# A minibinder against a rosid NADH:flavin oxidoreductase

The target was a rosid protein containing an NADH:flavin oxidoreductase/NADH oxidase N-terminal domain, and the sequence used may represent just one domain of it: MLITNGFDGVEIHGAHGYLIEQFLKDEVNDRTDQYGGSIENRCRFALEIVEATANEIGAHRVGIRLSPFANYNESGDSNPEALGLYMAESLNKYGILYSHMVEPRMKTAGEKCYTPHSLLPMRKAFSGTFLVAGGYGRDDGNKLSCG

The starting design was a 70-residue minibinder: MSEAEKEFLKEHKKIGGKIDVKFIKENGDAVLELTMKNKKKKLRLRIRFKKDKKSGQYQVVDQEVEKLNN

This is the structural model for those sequences.
Amino acid sequence: MLITNGFDGVEIHGAHGYLIEQFLKDEVNDRTDQYGGSIENRCRFALEIVEATANEIGAHRVGIRLSPFANYNESGDSNPEALGLYMAESLNKYGILYSHMVEPRMKTAGEKCYTPHSLLPMRKAFSGTFLVAGGYGRDDGNKLSCG
Amino acid sequence: MSEAEKEFLKEHKKIGGKIDVKFIKENGDAVLELTMKNKKKKLRLRIRFKKDKKSGQYQVVDQEVEKLNN
């Protein structure tokens, strides 16, 4: 019996201005082909990479990092909640191990800090392990809002 | 983005069409190959990942665009 050596794991980087994020976010992706316009089209490239990776090394060794709400390095997305939800739902088809999403930046309203955005819909929609990273939003807005 | 990624993206905006996606194992490395072509040009972006011994995760160690005939 041959023992197959696999990779320990691969995290696909769909965040932080990496190549994949250039397709995901509509304020950066101005394409008119099958990779631009609709959320389905913008997510096509990322999902094809996930599929190819899962097929080659096994879905249980694949994770993805996403930052639907981030905009401090690149232009953002006009509907980041819809983008994140579509990705979370679509990734279930490939059975990958985990999704790692950057949480939205907190915003101050009175003496309490709030955000109009949440990862909860994506967490509920994604069937694998859901990991959260701290969010970094607009620097100019946060100082004034909490002050 | 790397210069190789910027070049691939720029050229694909001109040409359009399907990006052929392959993930392969090469000499113990993982390689993501993104290929596009038209009637006269074939371009391939290769992104090479090597396992970092400290973290156990694959890290990008090389990226290049290959300009191919056909």

The site centred on a largely hydrophobic helical surface of the target, including Leu19, Phe23, Phe45, Ile49 and Ala52. A polar loop carrying Asp30, Arg31 and Tyr35 bordered it, as did a stretch near the N-terminus around Asp8 and Val10. The binder covered this surface with its first helix, the following loop and several β-strands.

All structures and outcomes here were computed, with the effect of each mutation inferred from how well the two chains were predicted to fit together. Each mutant was made from, and compared with, the best design up to that point, called the baseline.

## The first helix and the third strand

The E5L mutant was compared with the starting design, and its predicted binding was far worse. Glu5, in the binder's first helix, had rested against target Leu19. Pairing one leucine with another might seem reasonable, but the mutant could no longer be placed on the target with confidence. That left no reliable contacts to interpret, although the position may need a polar group. Glu5 stayed.

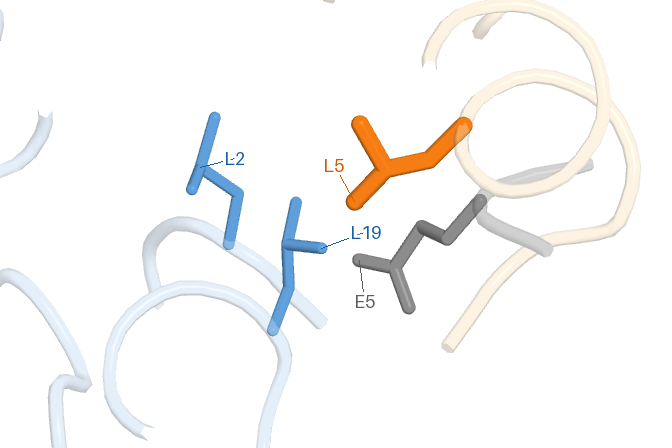
E5L near target Leu2 and Leu19, with the old side chain in gray, the new one in orange and target residues in blue. Throughout, dashed lines are the polar contacts of just the one model drawn; the discussion ignores those that don't recur across predictions.

Changing the binder by F49M improved predicted binding. Phe49, on the third strand, had made no consistent contact with the target, whereas the methionine just reached target Val10. Binder Val21 also picked up a contact with target Ala52. A flexible side chain may have let the sheet settle more comfortably than a rigid ring did, though the direct contact was too faint to explain much. This mutant became the baseline.

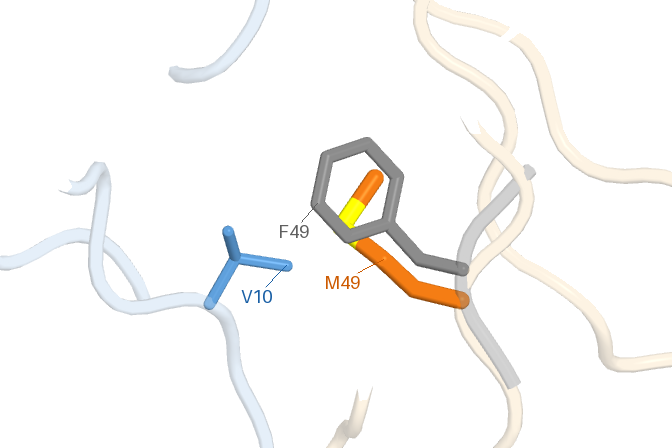
F49M beside target Val10.

For H12T, the computed verdict was stabilizing for binding. His12, in the first helix, had hydrogen-bonded to target Arg31 and lain against both Arg31 and Tyr35. Threonine gave up that packing but kept a hydrogen bond to Arg31 and added one involving the backbone. Nearby, binder Lys13 came to rest against Arg31 and binder Gly17 formed a backbone hydrogen bond with target Gln34, while binder Phe23 lost touch with target Ala52. The smaller side chain probably let the helix sit closer to the polar loop. H12T was carried forward alongside F49M.

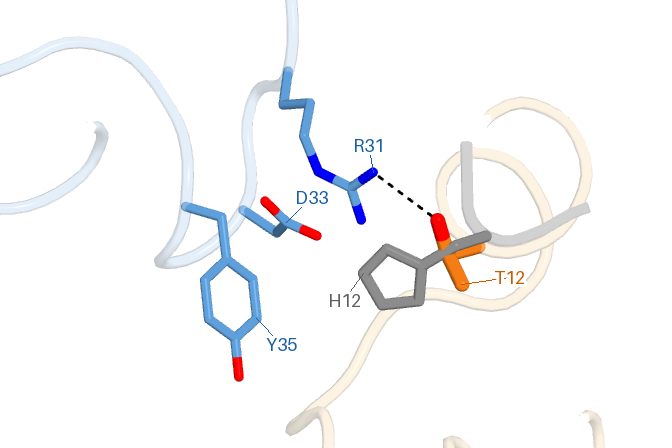
H12T with target Arg31, Asp33 and Tyr35.

## The connecting loop and the helix before it

Set against this baseline, K18R was predicted to bind about equally well. Lys18, in the loop after the binder's helix, had formed a salt bridge with target Glu48. Arginine preserved the charge but only grazed Glu48, Gln34 and Tyr35, and binder Phe23 regained its contact with target Ala52. Either the salt bridge contributed little, as is common for exposed ones, or the small changes cancelled. The baseline kept its lysine.

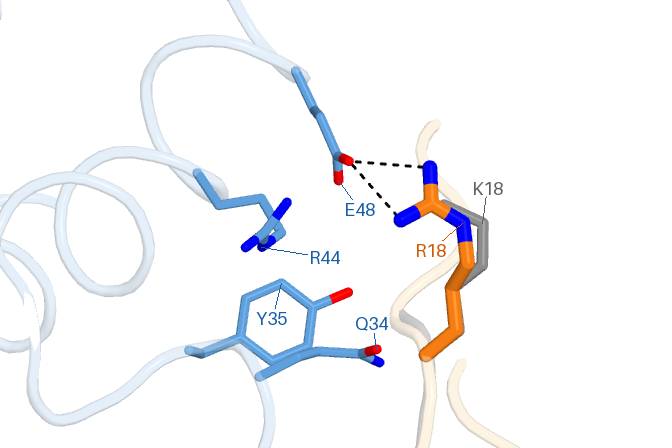
K18R among target Gln34, Tyr35, Arg44 and Glu48.

The E5D mutation had no net effect on modelled binding and was not adopted. Aspartate lay against target Leu19 just as glutamate had, despite being one methylene shorter. Taken with E5L, this suggested that an acidic or polar character mattered more than reach at position 5, even though its neighbour on the target was hydrophobic.

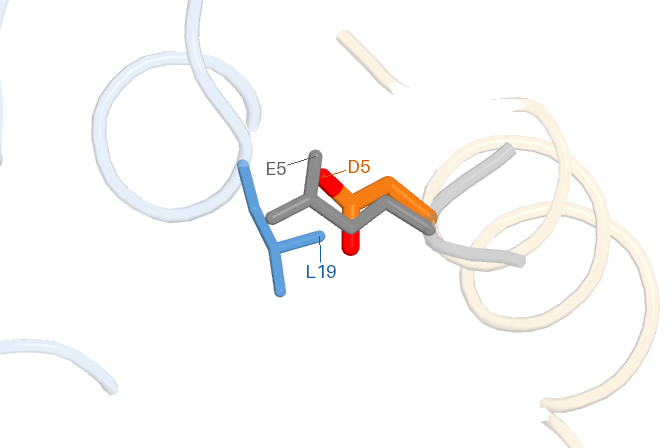
E5D next to target Leu19.

I19P was predicted to be strongly destabilizing for the complex. Binder Ile19 had done two jobs from its loop, nestling against target Phe23, Tyr35 and Phe45 and making a backbone hydrogen bond to Tyr35. Proline still touched the two phenylalanines but lost both interactions with the tyrosine. The binder also moved on the target. Its Phe8 came against target Leu19 as its Glu5 left that residue, and the Lys13 contact with target Arg31 and the Gly17 bond to target Gln34 disappeared. Proline has no amide hydrogen and restricts the backbone, so it probably could not hold the loop in the shape this aromatic patch required. Ile19 was retained.

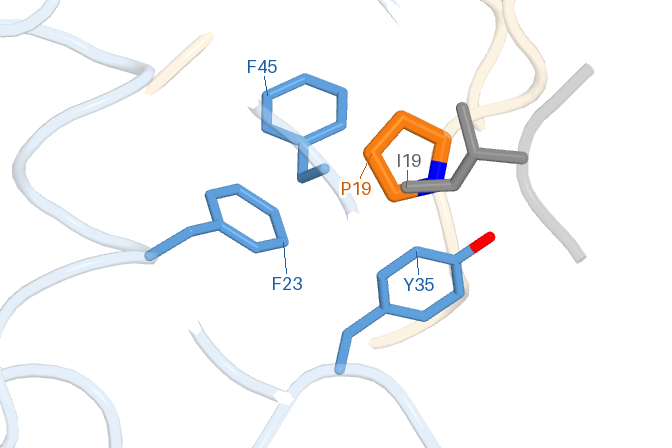
I19P against target Phe23, Tyr35 and Phe45.

## The third and fourth strands

The G56H mutant was judged equivalent to the baseline in predicted binding. Gly56, on the binder's fourth strand, had only skimmed target Phe7, Asp8 and Gly9, and histidine likewise skimmed Phe7 and Gly9. There was evidently room for a ring, but nothing for it to engage firmly, and the mutation was set aside.

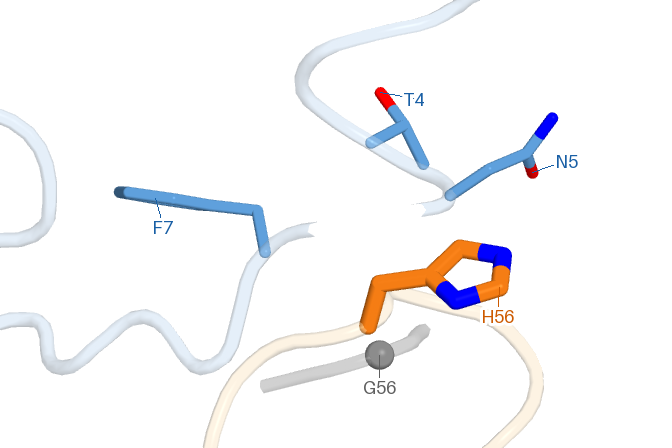
G56H near target Thr4, Asn5 and Phe7.

One residue along, Q57I left computed binding essentially unchanged. The glutamine had made a glancing contact with target Phe7, and isoleucine exchanged it for an equally slight one with target Glu11. With so little buried in either case, a more hydrophobic side chain presumably had little to offer. Gln57 remained.

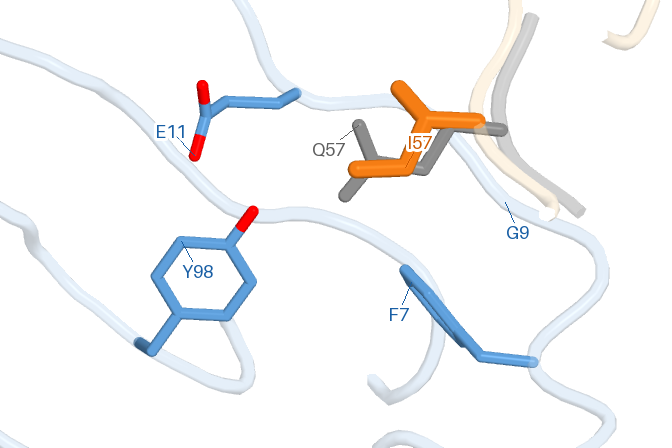
Q57I with target Phe7, Gly9, Glu11 and Tyr98.

L45M, on the third strand, was also neutral in the prediction and was not kept. Both leucine and methionine lay at the limit of contact with target Leu19. Elsewhere, binder Phe8 gained a contact with that leucine, and the salt bridge between binder Lys18 and target Glu48 opened. As with K18R, the bridge could be lost without an evident net cost.

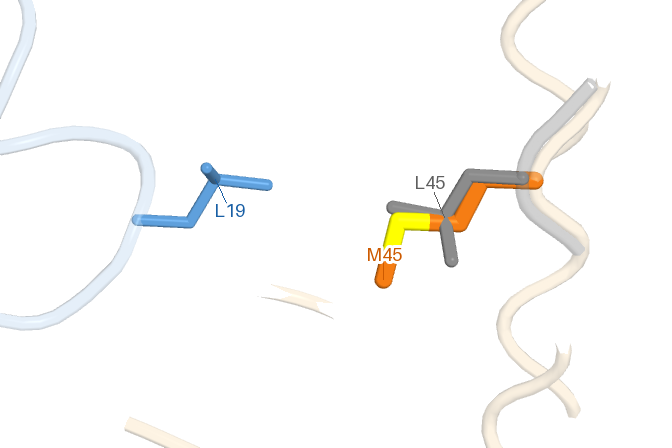
L45M beside target Leu19.

## The contacts with target Arg31 and Ile49

Compared with the baseline, T12N was predicted to bind far worse. Asparagine still hydrogen-bonded to target Arg31, but the backbone hydrogen bond seen with threonine was gone and the binder settled in a different position. Along its N-terminus and helix, Met1 left target Gln22, Glu5 left target Leu19 and Leu9 left target Phe23. Glu5 turned instead to target Met1 and Leu2, hydrogen-bonding to the backbone of the latter. Being small and polar was therefore not enough, and threonine's particular geometry seemed to help seat the whole helix. Thr12 stayed.

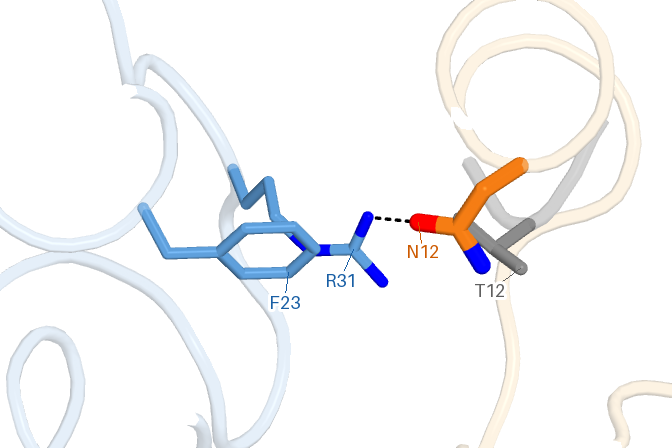
T12N with target Phe23 and Arg31.

Shortening a side chain on the binder's second strand with L32V impaired predicted binding. Leu32 had leaned on target Ile49, while valine made no persistent contact with the target. The simplest reading was that the shorter residue could not span the gap between sheet and helix, leaving hydrophobic surface poorly covered. The mutation was dropped.

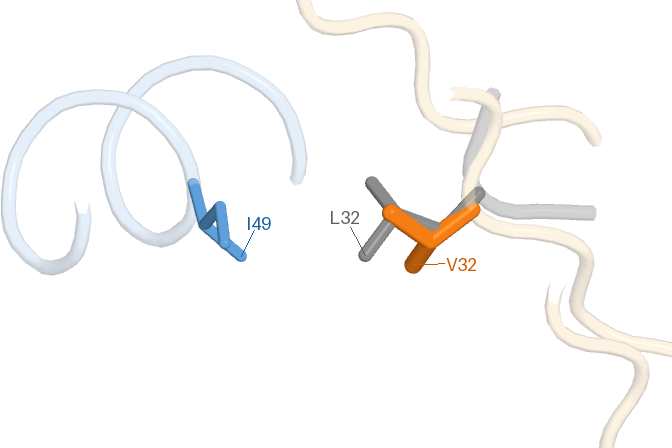
L32V opposite target Ile49.

The larger replacement, L32F, was likewise computed to weaken binding. Phenylalanine kept the contact with target Ile49 and extended to target Met1, but binder Val21 lost its contact with target Glu48. The ring may have propped the neighbouring strand away from the helix. With both a smaller and a larger residue faring worse, leucine looked the best-sized of the three and was retained.

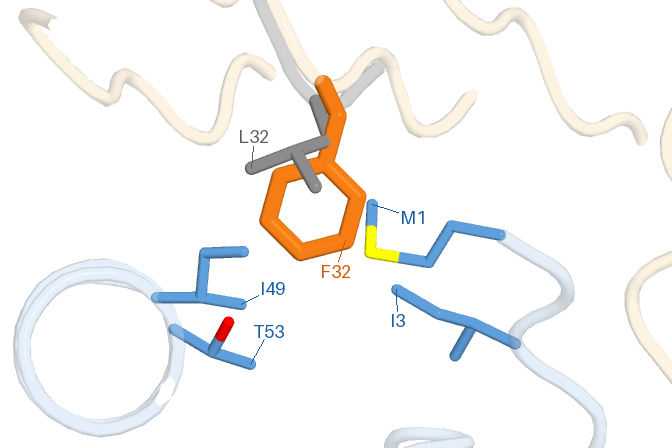
L32F among target Met1, Ile3, Ile49 and Thr53.

The T12Y mutant was predicted to bind much more poorly than the baseline. Tyrosine lay against target Phe23 and Arg31 but made neither of threonine's hydrogen bonds. The binder was displaced much as in T12N: its Met1, Glu5 and Leu9 lost target Gln22, Leu19 and Phe23, respectively, and Glu5 moved over to target Met1 and Leu2. Of the four residues seen at position 12, only threonine supported the backbone hydrogen bond to Arg31, which may be why it did best. The baseline was unchanged.

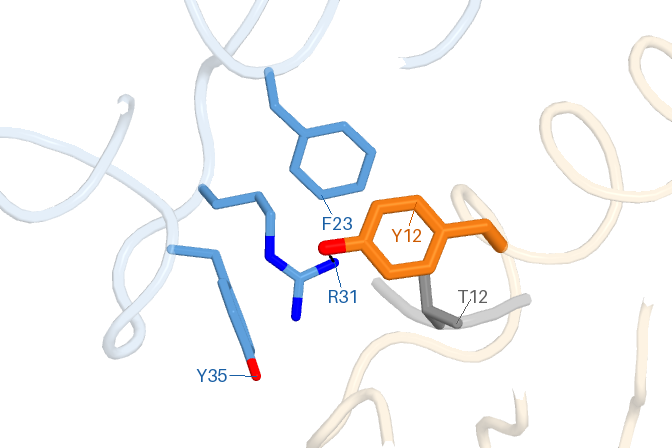
T12Y with target Phe23, Arg31 and Tyr35.

## In and around the fourth strand

Introducing S55I made no appreciable difference to modelled binding. Neither serine nor isoleucine, in the loop leading into the binder's fourth strand, made lasting contact with the target. Binder Phe23 recovered its contact with target Ala52, but, as in K18R, this came with no overall benefit. Ser55 was kept.

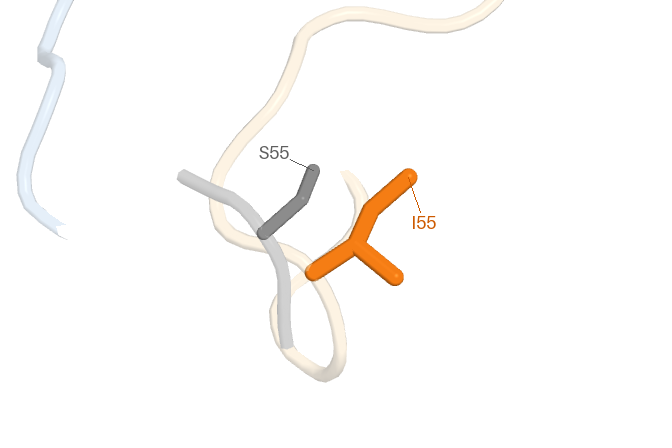
S55I, with no target residue close enough to be drawn.

V65F came out as stabilizing in the predicted complex. Position 65, further along the fourth strand, had no stable contact with the target as either valine or phenylalanine. The change noted at the interface was elsewhere, with binder Gly17 switching its backbone hydrogen bond from target Gln34 to Asp33. The contacts did not really explain the gain, though an indirect effect on the binder's own fold was possible. V65F joined F49M and H12T in the baseline.

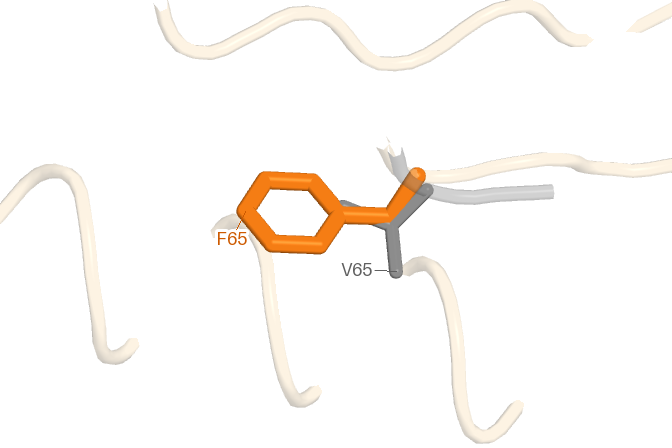
V65F, with no target residue near enough to show.

On this new baseline, G56L was predicted to bind about as well as its parent and was not taken forward. Leucine brushed target Phe7 and Asp8 just as glycine had, and the adjacent binder Gln57 gained a contact with target Asn5. Together with G56H, this marked position 56 as tolerant of bulk without being rewarded for it.

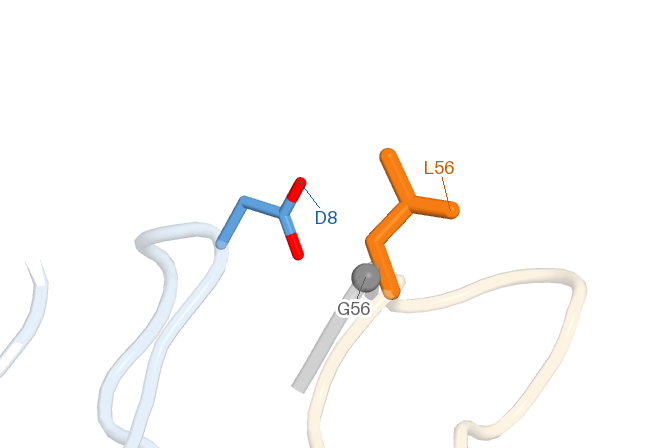
G56L next to target Asp8.

Q57I, tried again in this background, had no net effect on computed binding. Here the baseline's Gln57 hydrogen-bonded to the backbone of target Thr4. Isoleucine could not make that side-chain bond and only grazed target Gly9, Glu11 and Tyr98. The bond thus appeared dispensable, perhaps because water could readily replace it at the rim of the site. The glutamine stayed.

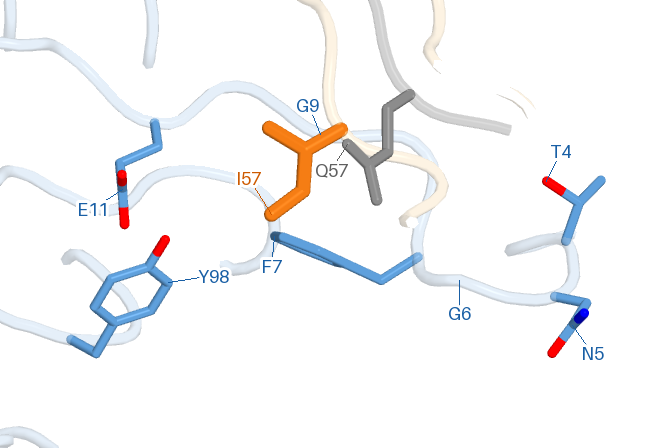
Q57I with target Thr4, Asn5, Gly6, Phe7, Gly9, Glu11 and Tyr98.

## The polar loop and the hydrophobic face of the target

The predicted verdict on K13R was neutral for binding. Lys13, in the binder's helix, had formed a salt bridge with target Asp30 and lain alongside target Arg31. Arginine maintained the bridge but not the Arg31 contact. Either basic residue seemed able to serve the aspartate, although no uncharged residue was tried to test how much that pairing mattered. Lys13 was retained.

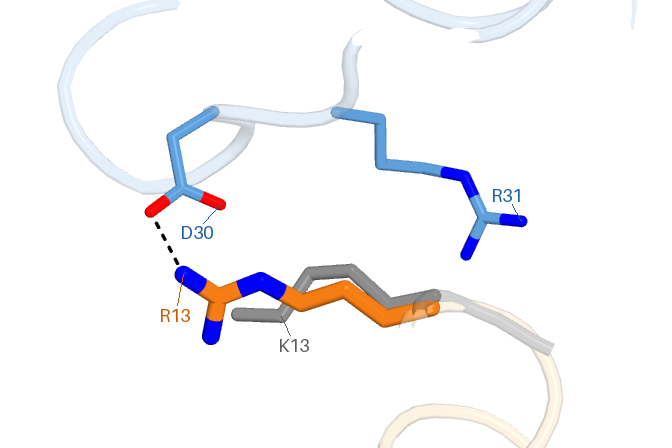
K13R with target Asp30 and Arg31.

Measured only in the model, F23Y bound about as well as the baseline. Binder Phe23, on the first strand, had spread across target Val10, Ala52, Thr53, Glu56 and Ile57. Tyrosine kept Ala52, Thr53 and Glu56 and added a hydrogen bond to Thr53, but lost the hydrophobic Val10 and Ile57. Elsewhere, binder Glu5 bonded to the backbone of target Leu2, and binder Phe8 and Met49 reached target Phe45 and Ile3, respectively. Against that, binder Leu32 parted from target Ile49 and the salt bridge from binder Lys51 to target Asp8 broke. The gains and losses apparently balanced, and phenylalanine was kept.

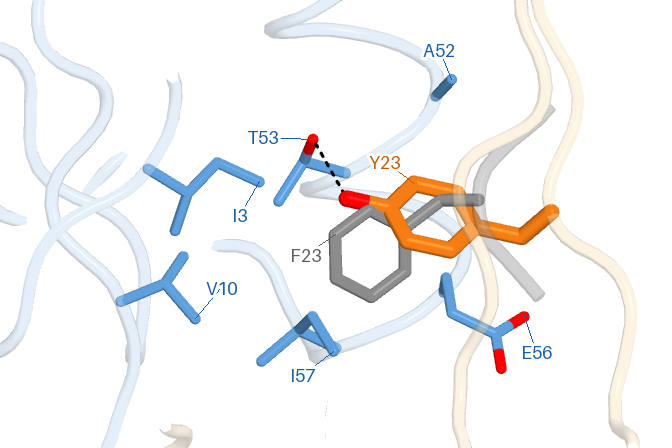
F23Y among target Ile3, Val10, Ala52, Thr53, Glu56 and Ile57.

## The whole interface

The best design overall carried H12T, F49M and V65F: MSEAEKEFLKETKKIGGKIDVKFIKENGDAVLELTMKNKKKKLRLRIRMKKDKKSGQYQVVDQEFEKLNN

It was predicted to bind far better than the starting design, and its interface was modelled with confidence. Only Thr12, of the three new residues, made firm contact with the target.

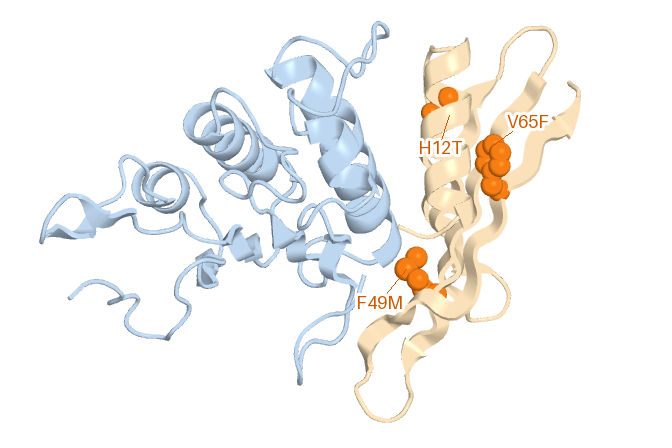
The whole final complex, with the target in pale blue, the binder in pale orange and the side chains that differ from the start as orange spheres.

Against this target, the predictions favored a hydrophobic centre with well-fitted side chains. Binder position 19 suited an isoleucine that met target Phe23, Tyr35 and Phe45 while its backbone bonded to Tyr35. Position 32 suited leucine against target Ile49, and position 23 accepted either phenylalanine or tyrosine over target Ala52 and Thr53. Binder Met1, Leu9, Val21 and Leu34 completed the packing, though none was mutated.

In the binder's helix, the predictions favored threonine at position 12, hydrogen-bonded to target Arg31, and an acidic residue at position 5. Lysine and arginine served equally at position 13, opposite target Asp30. Methionine at 49 and phenylalanine at 65 were preferred for reasons that may be indirect, while the changes tried at 18, 45, 55, 56 and 57 made little difference. The substitutions to avoid, by these predictions, were valine or phenylalanine at 32 and, above all, leucine at 5, asparagine or tyrosine at 12, and proline at 19.